Redesigning an antibody against rubredoxin

The target was rubredoxin from Methanospirillum: MQIWSIRFGSFITPGDRYSDMAAWVCTKCGYVYDERFGDPEHGIVAGTLFEKIPDTWVCPRCKAAKPFFAKKKV

The starting antibody Fv, with heavy (HC) and light (LC) chains each numbered sequentially: VH: EVQLVESGGGLVRPGRSLRLSCTVSGFTLSDYYMSWVRQAPGKGLEWISFIRTKENGGTKEYAASVKGRFTISRDDSKNIAYLQMNSLKTEDTAVYYCTRIEIEIRRGHGYWYMDVWGQGTTVTVSS VL: DIQMTQSPSSLSASVGDRVTITCRTSQDLWYSYAWYQQKPGKAPKLLIFDVSTLHTGVPSRFSGSGSGTVFTLTISSLQPEDFAAYYCQQYKDMTFTFGQGTRLEIK

Here is the predicted structure of the unmutated complex.
Amino acid sequence: MQIWSIRFGSFITPGDRYSDMAAWVCTKCGYVYDERFGDPEHGIVAGTLFEKIPDTWVCPRCKAAKPFFAKKKV
Amino acid sequence: EVQLVESGGGLVRPGRSLRLSCTVSGFTLSDYYMSWVRQAPGKGLEWISFIRTKENGGTKEYAASVKGRFTISRDDSKNIAYLQMNSLKTEDTAVYYCTRIEIEIRRGHGYWYMDVWGQGTTVTVSS
Amino acid sequence: DIQMTQSPSSLSASVGDRVTITCRTSQDLWYSYAWYQQKPGKAPKLLIFDVSTLHTGVPSRFSGSGSGTVFTLTISSLQPEDFAAYYCQQYKDMTFTFGQGTRLEIK
């Protein structure tokens, strides 16, 4: 087992994929879910794509469900 | 050049229906939320409806003054948004604008605003 | 329901004057509002969003400020083309709301 190559290769920092990650805007209140930073206070680690967030997650600010979020394309 | 062109306005009697069209050019309709705003003669602006993108479920929102009577829709393949207006009342007399809603992020907060407007189409509801 | 109240409802001013239009809201909008200009017979156009951010092509004599429930639009030196109606607009809730408008007329 090569710890360095496997773990470093599978470990992605937010800066490594900045141009590929999106932000998602709550259309009810303007809260921004930025995939680079996640929502750690509610168990969503940095780098989590929005589509991978559990459907039970809600906007931390206004409690709107995921369908109310709009992707900001770059 | 980004353009929105409304059509379908006219003179109708109360209780009748009209369908307004908003033909877009210079951008990809499927990427944008679209909205309708009206202005009665001598009055201010009144937002009446918007429709989300298909990617966001295509869901719709209505002002209380038109809910249940008006239906917003989109045909992304034709680059046209629509407003179906049923059970028209004299109070619906107005210029109807379609608008493009842009999303912007600044300082970690999202903003929605109507960055492009059409020139409007006039609907007159009179007996 | 978010209520928007603009003041004044009309204003007479001369070219070169500095004018301020105020919009008050019934609840804290944070940064979720915009200003629009409408010239007679024409469609509205966006001036300012996010409190103070000028939309592309808007002259620097326009500025916005405010926080909480009170927001202002300022024109630092009026030009002939600035005589128009001005509307504030909120977009925080599920429904958009415009203020009732301010007509800026030439003195």

All structures and binding effects here were computed rather than measured, so read them as predictions.

1. The first candidate combined D to P at HC position 31, N to T at HC position 56 and S to T at LC position 32. HC D31 had grazed target K73, HC N56 had hydrogen-bonded to target F69's backbone and rested against A70, and LC S32 had no steady partner. Against the starting design, the variant was predicted to bind more weakly. It could not be placed reliably, leaving the cause open.

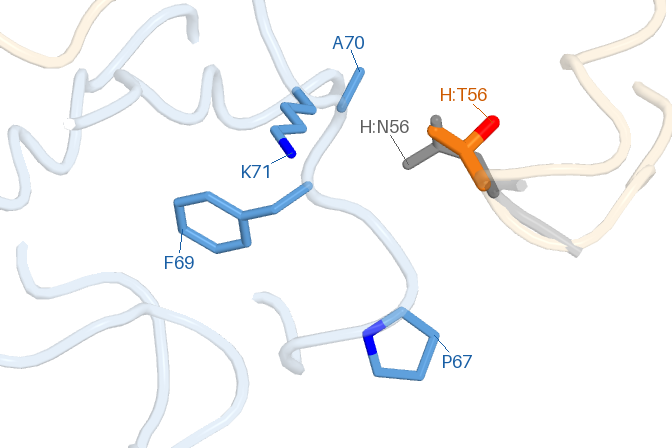
N to T at HC position 56, overlaid on the earlier pose near target F69 and A70, with the old side chain gray, the new orange and the target blue. The close-ups each come from a single predicted structure, whose polar contacts are dashed; only those that persist from model to model count as bonds in the text.

2. Next came E to A at HC position 55, W to G at LC position 30 and M to S at LC position 94. The originals had, respectively, formed a salt bridge with target K73, leaned on R61 and brushed K28. The prediction classed this mutant as affinity-reducing. No dependable complex emerged, and the starting design remained the current lead.

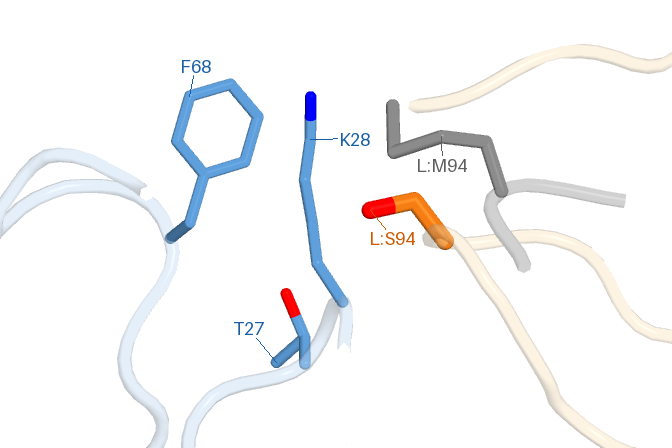
M to S at LC position 94, near target T27, K28 and F68.

3. G to L at HC position 57 replaced a glycine with no consistent target contact. Owing to this substitution, the modeled complex strengthened, and the candidate became the current lead. The leucine lay against target P67, probably adding useful nonpolar contact. HC N56 also gained a hydrogen bond to target P67's backbone and HC R52 reached target F68, although packing on A70 was lost.

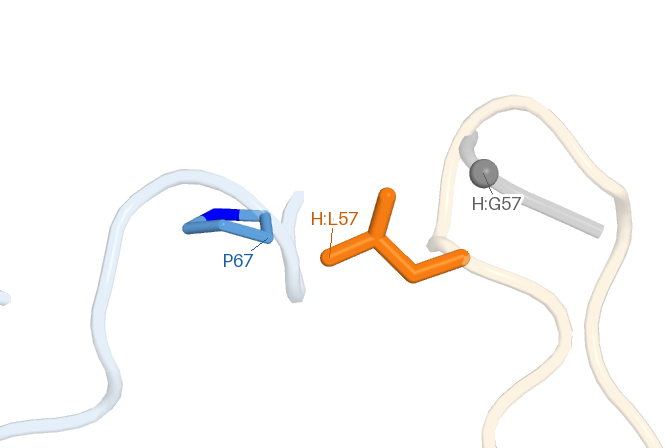
G to L at HC position 57, beside target P67.

4. M to S at LC position 94 shortened a side chain that now rested on target T27. With serine swapped in, the antibody ended up a far weaker predicted binder. Its placement was uncertain, but this design may have depended on the methionine's packing.

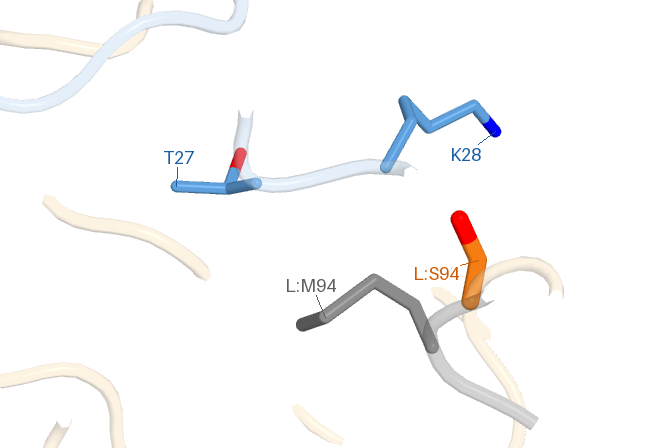
M to S at LC position 94, overlaid on the earlier pose near target T27 and K28.

5. Three HC substitutions came together: Y to F at position 33, H to Q at 109 and W to F at 112. The tyrosine had touched target T27, the histidine had hydrogen-bonded to R61 and G30's backbone, and the tryptophan had covered T27 and G30. Versus the current lead, the variant was predicted to bind tighter, and all three were kept. HC F33 and Q109 preserved their predecessors' contacts, HC F112 covered target V25 and T27, and HC R52 added packing on target T27. The fit there may have improved, though no single substitution could be credited.

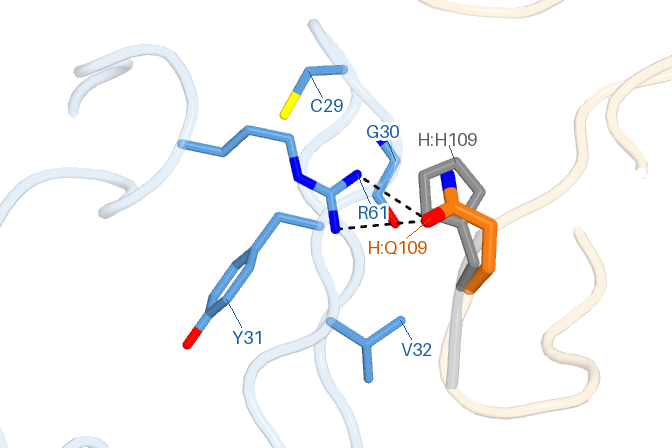
H to Q at HC position 109, near target G30 and R61.

6. F to L at HC position 33 removed a ring lying against target T27. The mutant's predicted classification was roughly affinity-neutral, and phenylalanine stayed. Leucine only skimmed that threonine, suggesting the ring's contact contributed little.

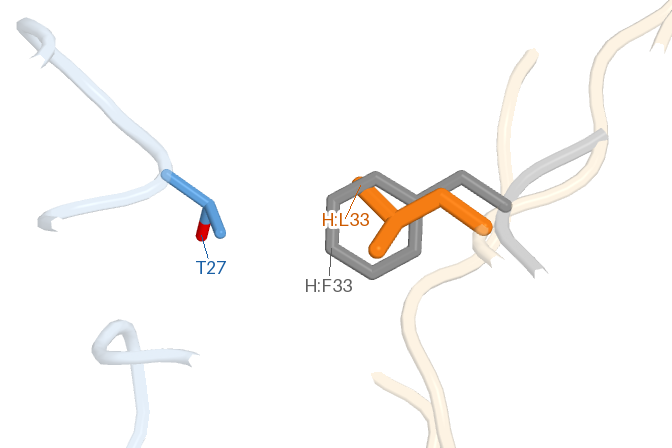
F to L at HC position 33, beside target T27.

7. This candidate carried R to N at HC position 52, Q to H at 109 and F to N at 112. The arginine had hydrogen-bonded to target T27 and touched F68, the glutamine had bonded to G30 and R61, and the phenylalanine had covered V25 and T27. With these substitutions, the computed complex weakened sharply. No reliable structure resulted, but since histidine had served earlier, the two short asparagines were the likelier cause.

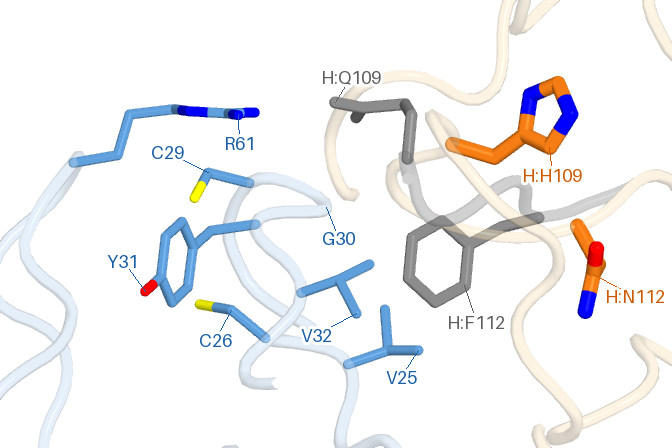
Q to H at HC position 109 and F to N at 112, overlaid on the earlier pose near target V25, G30 and R61.

8. I to R at HC position 103 accompanied I to V at 105. Both isoleucines had pressed on target V25, with the first also bonding through its backbone to K72 and the second touching V32 and K72. Swapping them out gave a much weaker predicted binder, with no trustworthy pose. Adding charge and trimming bulk plausibly suited this nonpolar patch poorly.

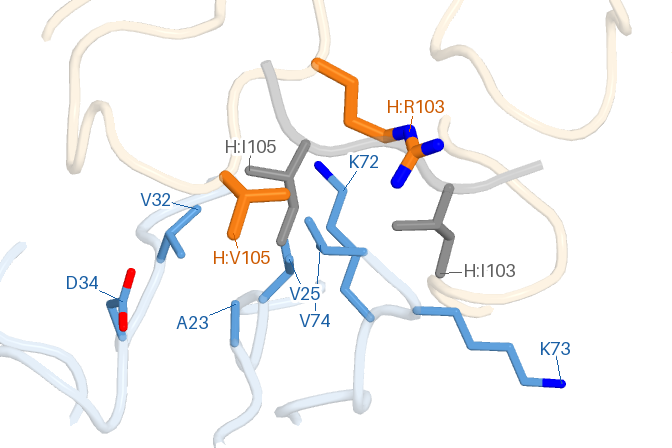
I to R at HC position 103 and I to V at 105, near target V25, V32 and K72.

9. I to L at HC position 103 and Q to L at 109 changed the partners of target V25 and K72, and of G30 and R61, respectively. Compared with the current lead, predicted binding was weaker. HC L103 kept the old contacts, but HC L109, lacking a polar side chain, lost both hydrogen bonds. That loss probably outweighed a new salt bridge between LC D93 and target R61.

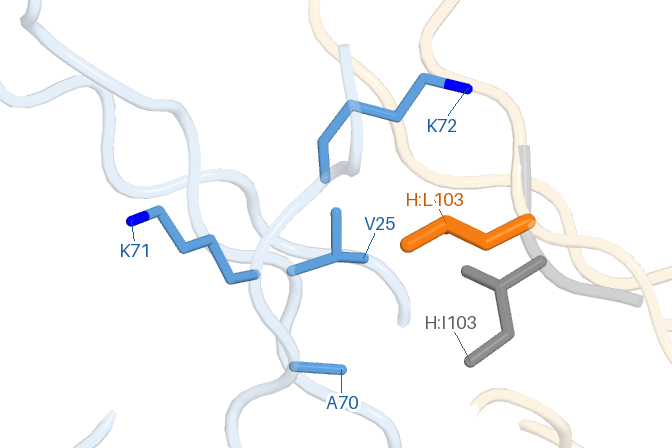
I to L at HC position 103, near target V25 and K72.

10. R to F at HC position 52 and I to F at 103 joined D to E at LC position 93. The originals had, respectively, bonded to target T27, rested on V25 and grazed K28. The prediction was strongly affinity-reducing. HC F103 touched more of the target, but HC F52 could not hydrogen-bond to target T27, and HC N56 traded its bonds to target P67 and F69 for one to K71. Extra packing apparently could not repay the disturbed polar contacts.

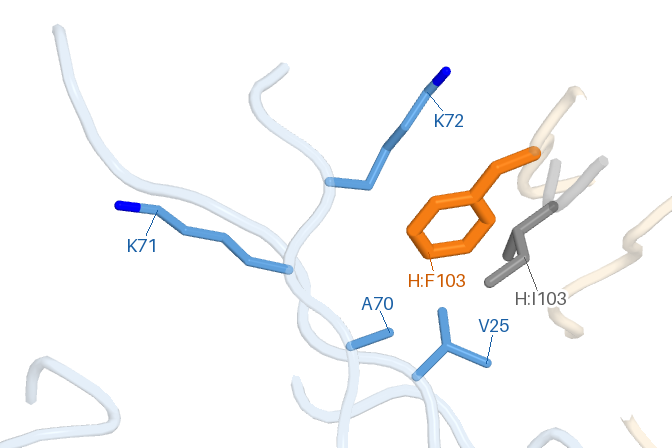
I to F at HC position 103, near target V25, A70, K71 and K72.

11. R to Y at HC position 52 and F to Q at 112 replaced two partners of target T27, one hydrogen-bonding and one purely packing. The modeled complex stayed about as strong as before, so neither was adopted. HC Y52 kept a hydrogen bond to that threonine, while HC Q112 hardly reached it. The retained bond, plus new packing by LC Y31 on target C29 and G30, may have compensated.

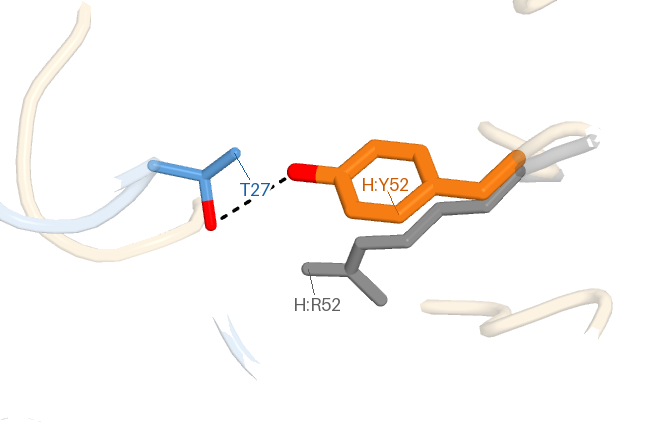
R to Y at HC position 52, beside target T27, with the old binder overlaid on the new pose.

12. I to L at HC position 103, over target V25, returned with Q to R at HC position 109, the partner of target G30 and R61. With these swapped in, the antibody was expected to bind more weakly. Leucine again preserved its site's contacts. The arginine lost the hydrogen bonds and brought positive charge near target R61, making it the likelier problem.

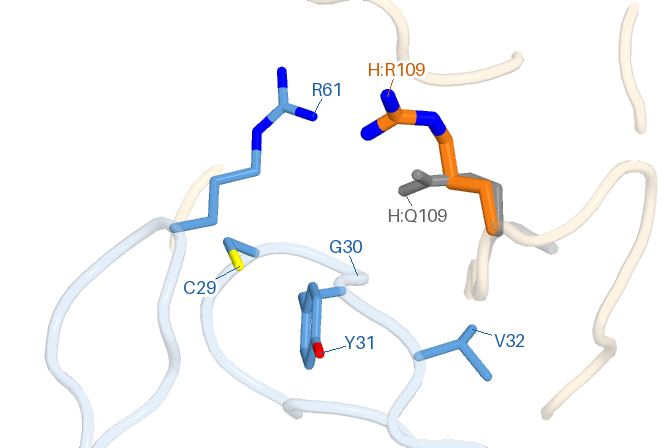
Q to R at HC position 109, near target G30 and R61.

13. N to R at HC position 56 and I to T at 103 came with D to E at LC position 93. The asparagine had bonded to the target backbone at P67 and F69, the isoleucine had covered V25, and the aspartate had brushed K28. Versus the current lead, predicted binding was far weaker. No convincing pose emerged, so lost hydrogen bonds and reduced nonpolar packing were only possible explanations.

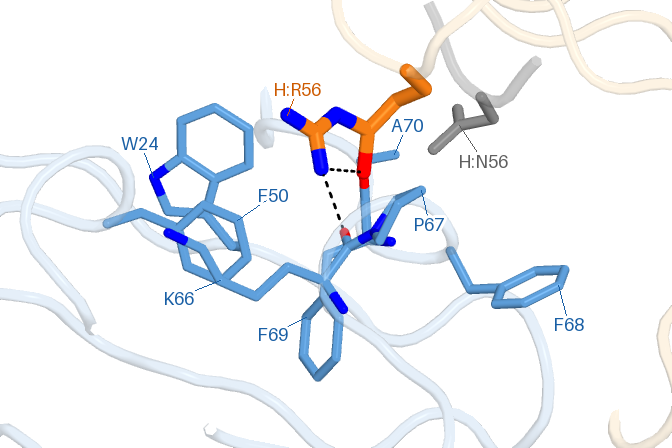
N to R at HC position 56, near target P67, F68 and F69.

14. This candidate combined I to L at HC position 105, G to Y at 110 and F to Y at 112. The isoleucine and phenylalanine had shared target V25, while the glycine had bonded backbone to backbone with G30. The mutant was predicted to be strongly affinity-reducing. Its contacts were unresolved, though tyrosine may have disfavored a loop shape that glycine allowed.

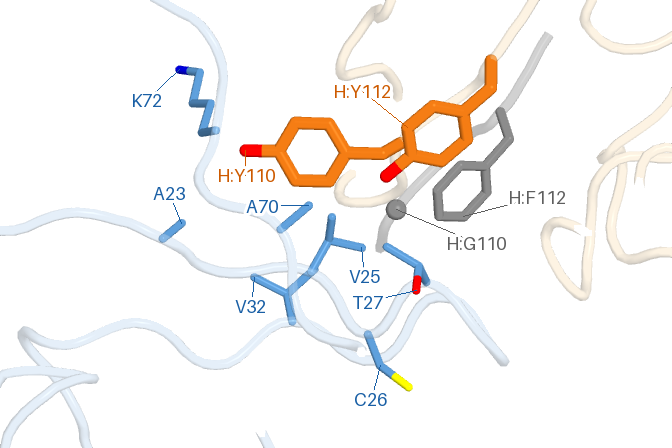
G to Y at HC position 110 and F to Y at 112, near target V25, T27 and V32.

15. W to G at LC position 30 removed a large ring with no lasting target contact in the current lead. The substitution left the computed complex about as strong, and tryptophan stayed. Glycine found no partner either, so there was probably little to lose.

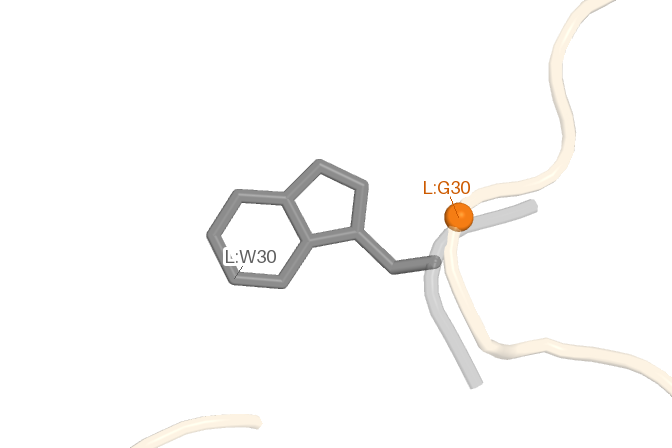
W to G at LC position 30, with no target residue close enough to draw.

16. Y to F at LC position 91 took the hydroxyl from a residue without a steady target partner. Swapping in phenylalanine gave a weaker predicted binder. The ring now touched target T27, but HC R52 and N56 lost hydrogen bonds to the target backbone at T27 and P67, respectively. The hydroxyl may have supported that arrangement indirectly.

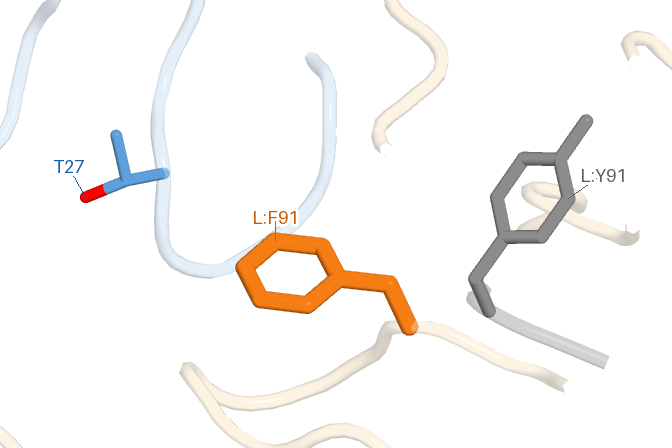
Y to F at LC position 91, beside target T27.

17. E to S at HC position 104 was paired with M to S at LC position 94. The glutamate had grazed target K72, and the methionine had lain against T27 and K28. Versus the current lead, the variant was predicted to bind far tighter, and both were kept. HC S104 had no steady contact, but LC S94 bonded backbone to backbone with target K28, and LC Y91 bonded to target T27's backbone. These gains plausibly outweighed losing HC E61's salt bridge to target K28 and HC Q109's bond to target G30. Since LC S94 alone had hurt in candidate 4, its effect apparently depended on the surrounding substitutions.

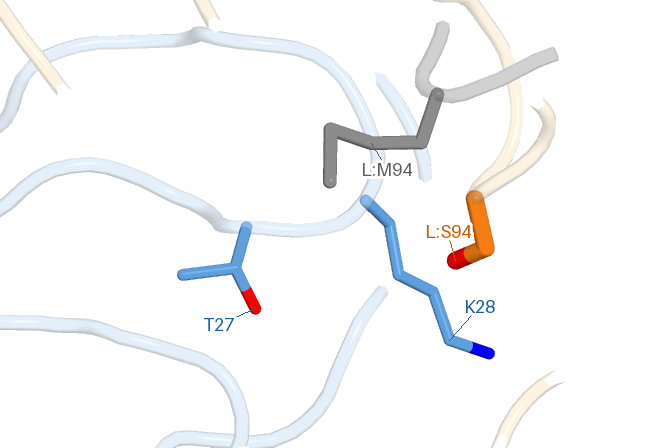
M to S at LC position 94, near target T27 and K28.

Candidate 17 was the best overall, with a confidently modeled interface and far stronger predicted binding than the start. It carried HC F33, L57, S104, Q109 and F112, plus LC S94: VH: EVQLVESGGGLVRPGRSLRLSCTVSGFTLSDYFMSWVRQAPGKGLEWISFIRTKENLGTKEYAASVKGRFTISRDDSKNIAYLQMNSLKTEDTAVYYCTRIEISIRRGQGYFYMDVWGQGTTVTVSS VL: DIQMTQSPSSLSASVGDRVTITCRTSQDLWYSYAWYQQKPGKAPKLLIFDVSTLHTGVPSRFSGSGSGTVFTLTISSLQPEDFAAYYCQQYKDSTFTFGQGTRLEIK

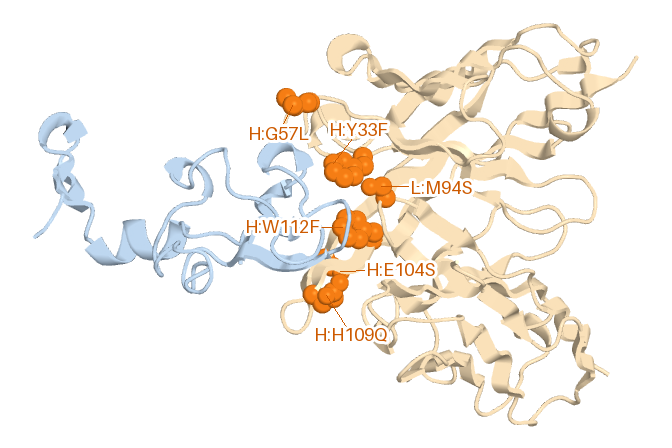
The final complex, with the target pale blue, the binder pale orange and side chains that differ from the start as orange spheres.

Against this rubredoxin, the predictions favored nonpolar packing supported by hydrogen bonds, many to the target's backbone. HC I103, I105 and F112 covered the patch around target V25, and leucine at HC position 57 suited target P67. Target T27 favored a hydrogen-bonding partner at HC position 52, arginine or perhaps tyrosine, along with LC Y91. HC N56 secured the target backbone at P67 and F69, while the backbones of HC G110 and LC D93 and S94 met target G30 and K28, respectively. Facing target R61, HC position 109 did best with polar glutamine or histidine.

The predictions argued against leucine or arginine at HC position 109, charged or polar residues at 103, bulk at 110 and replacing asparagine at 56, although each was tested only alongside other substitutions. They also disfavored removing the LC Y91 hydroxyl and, more generally, giving up several hydrogen bonds for extra packing.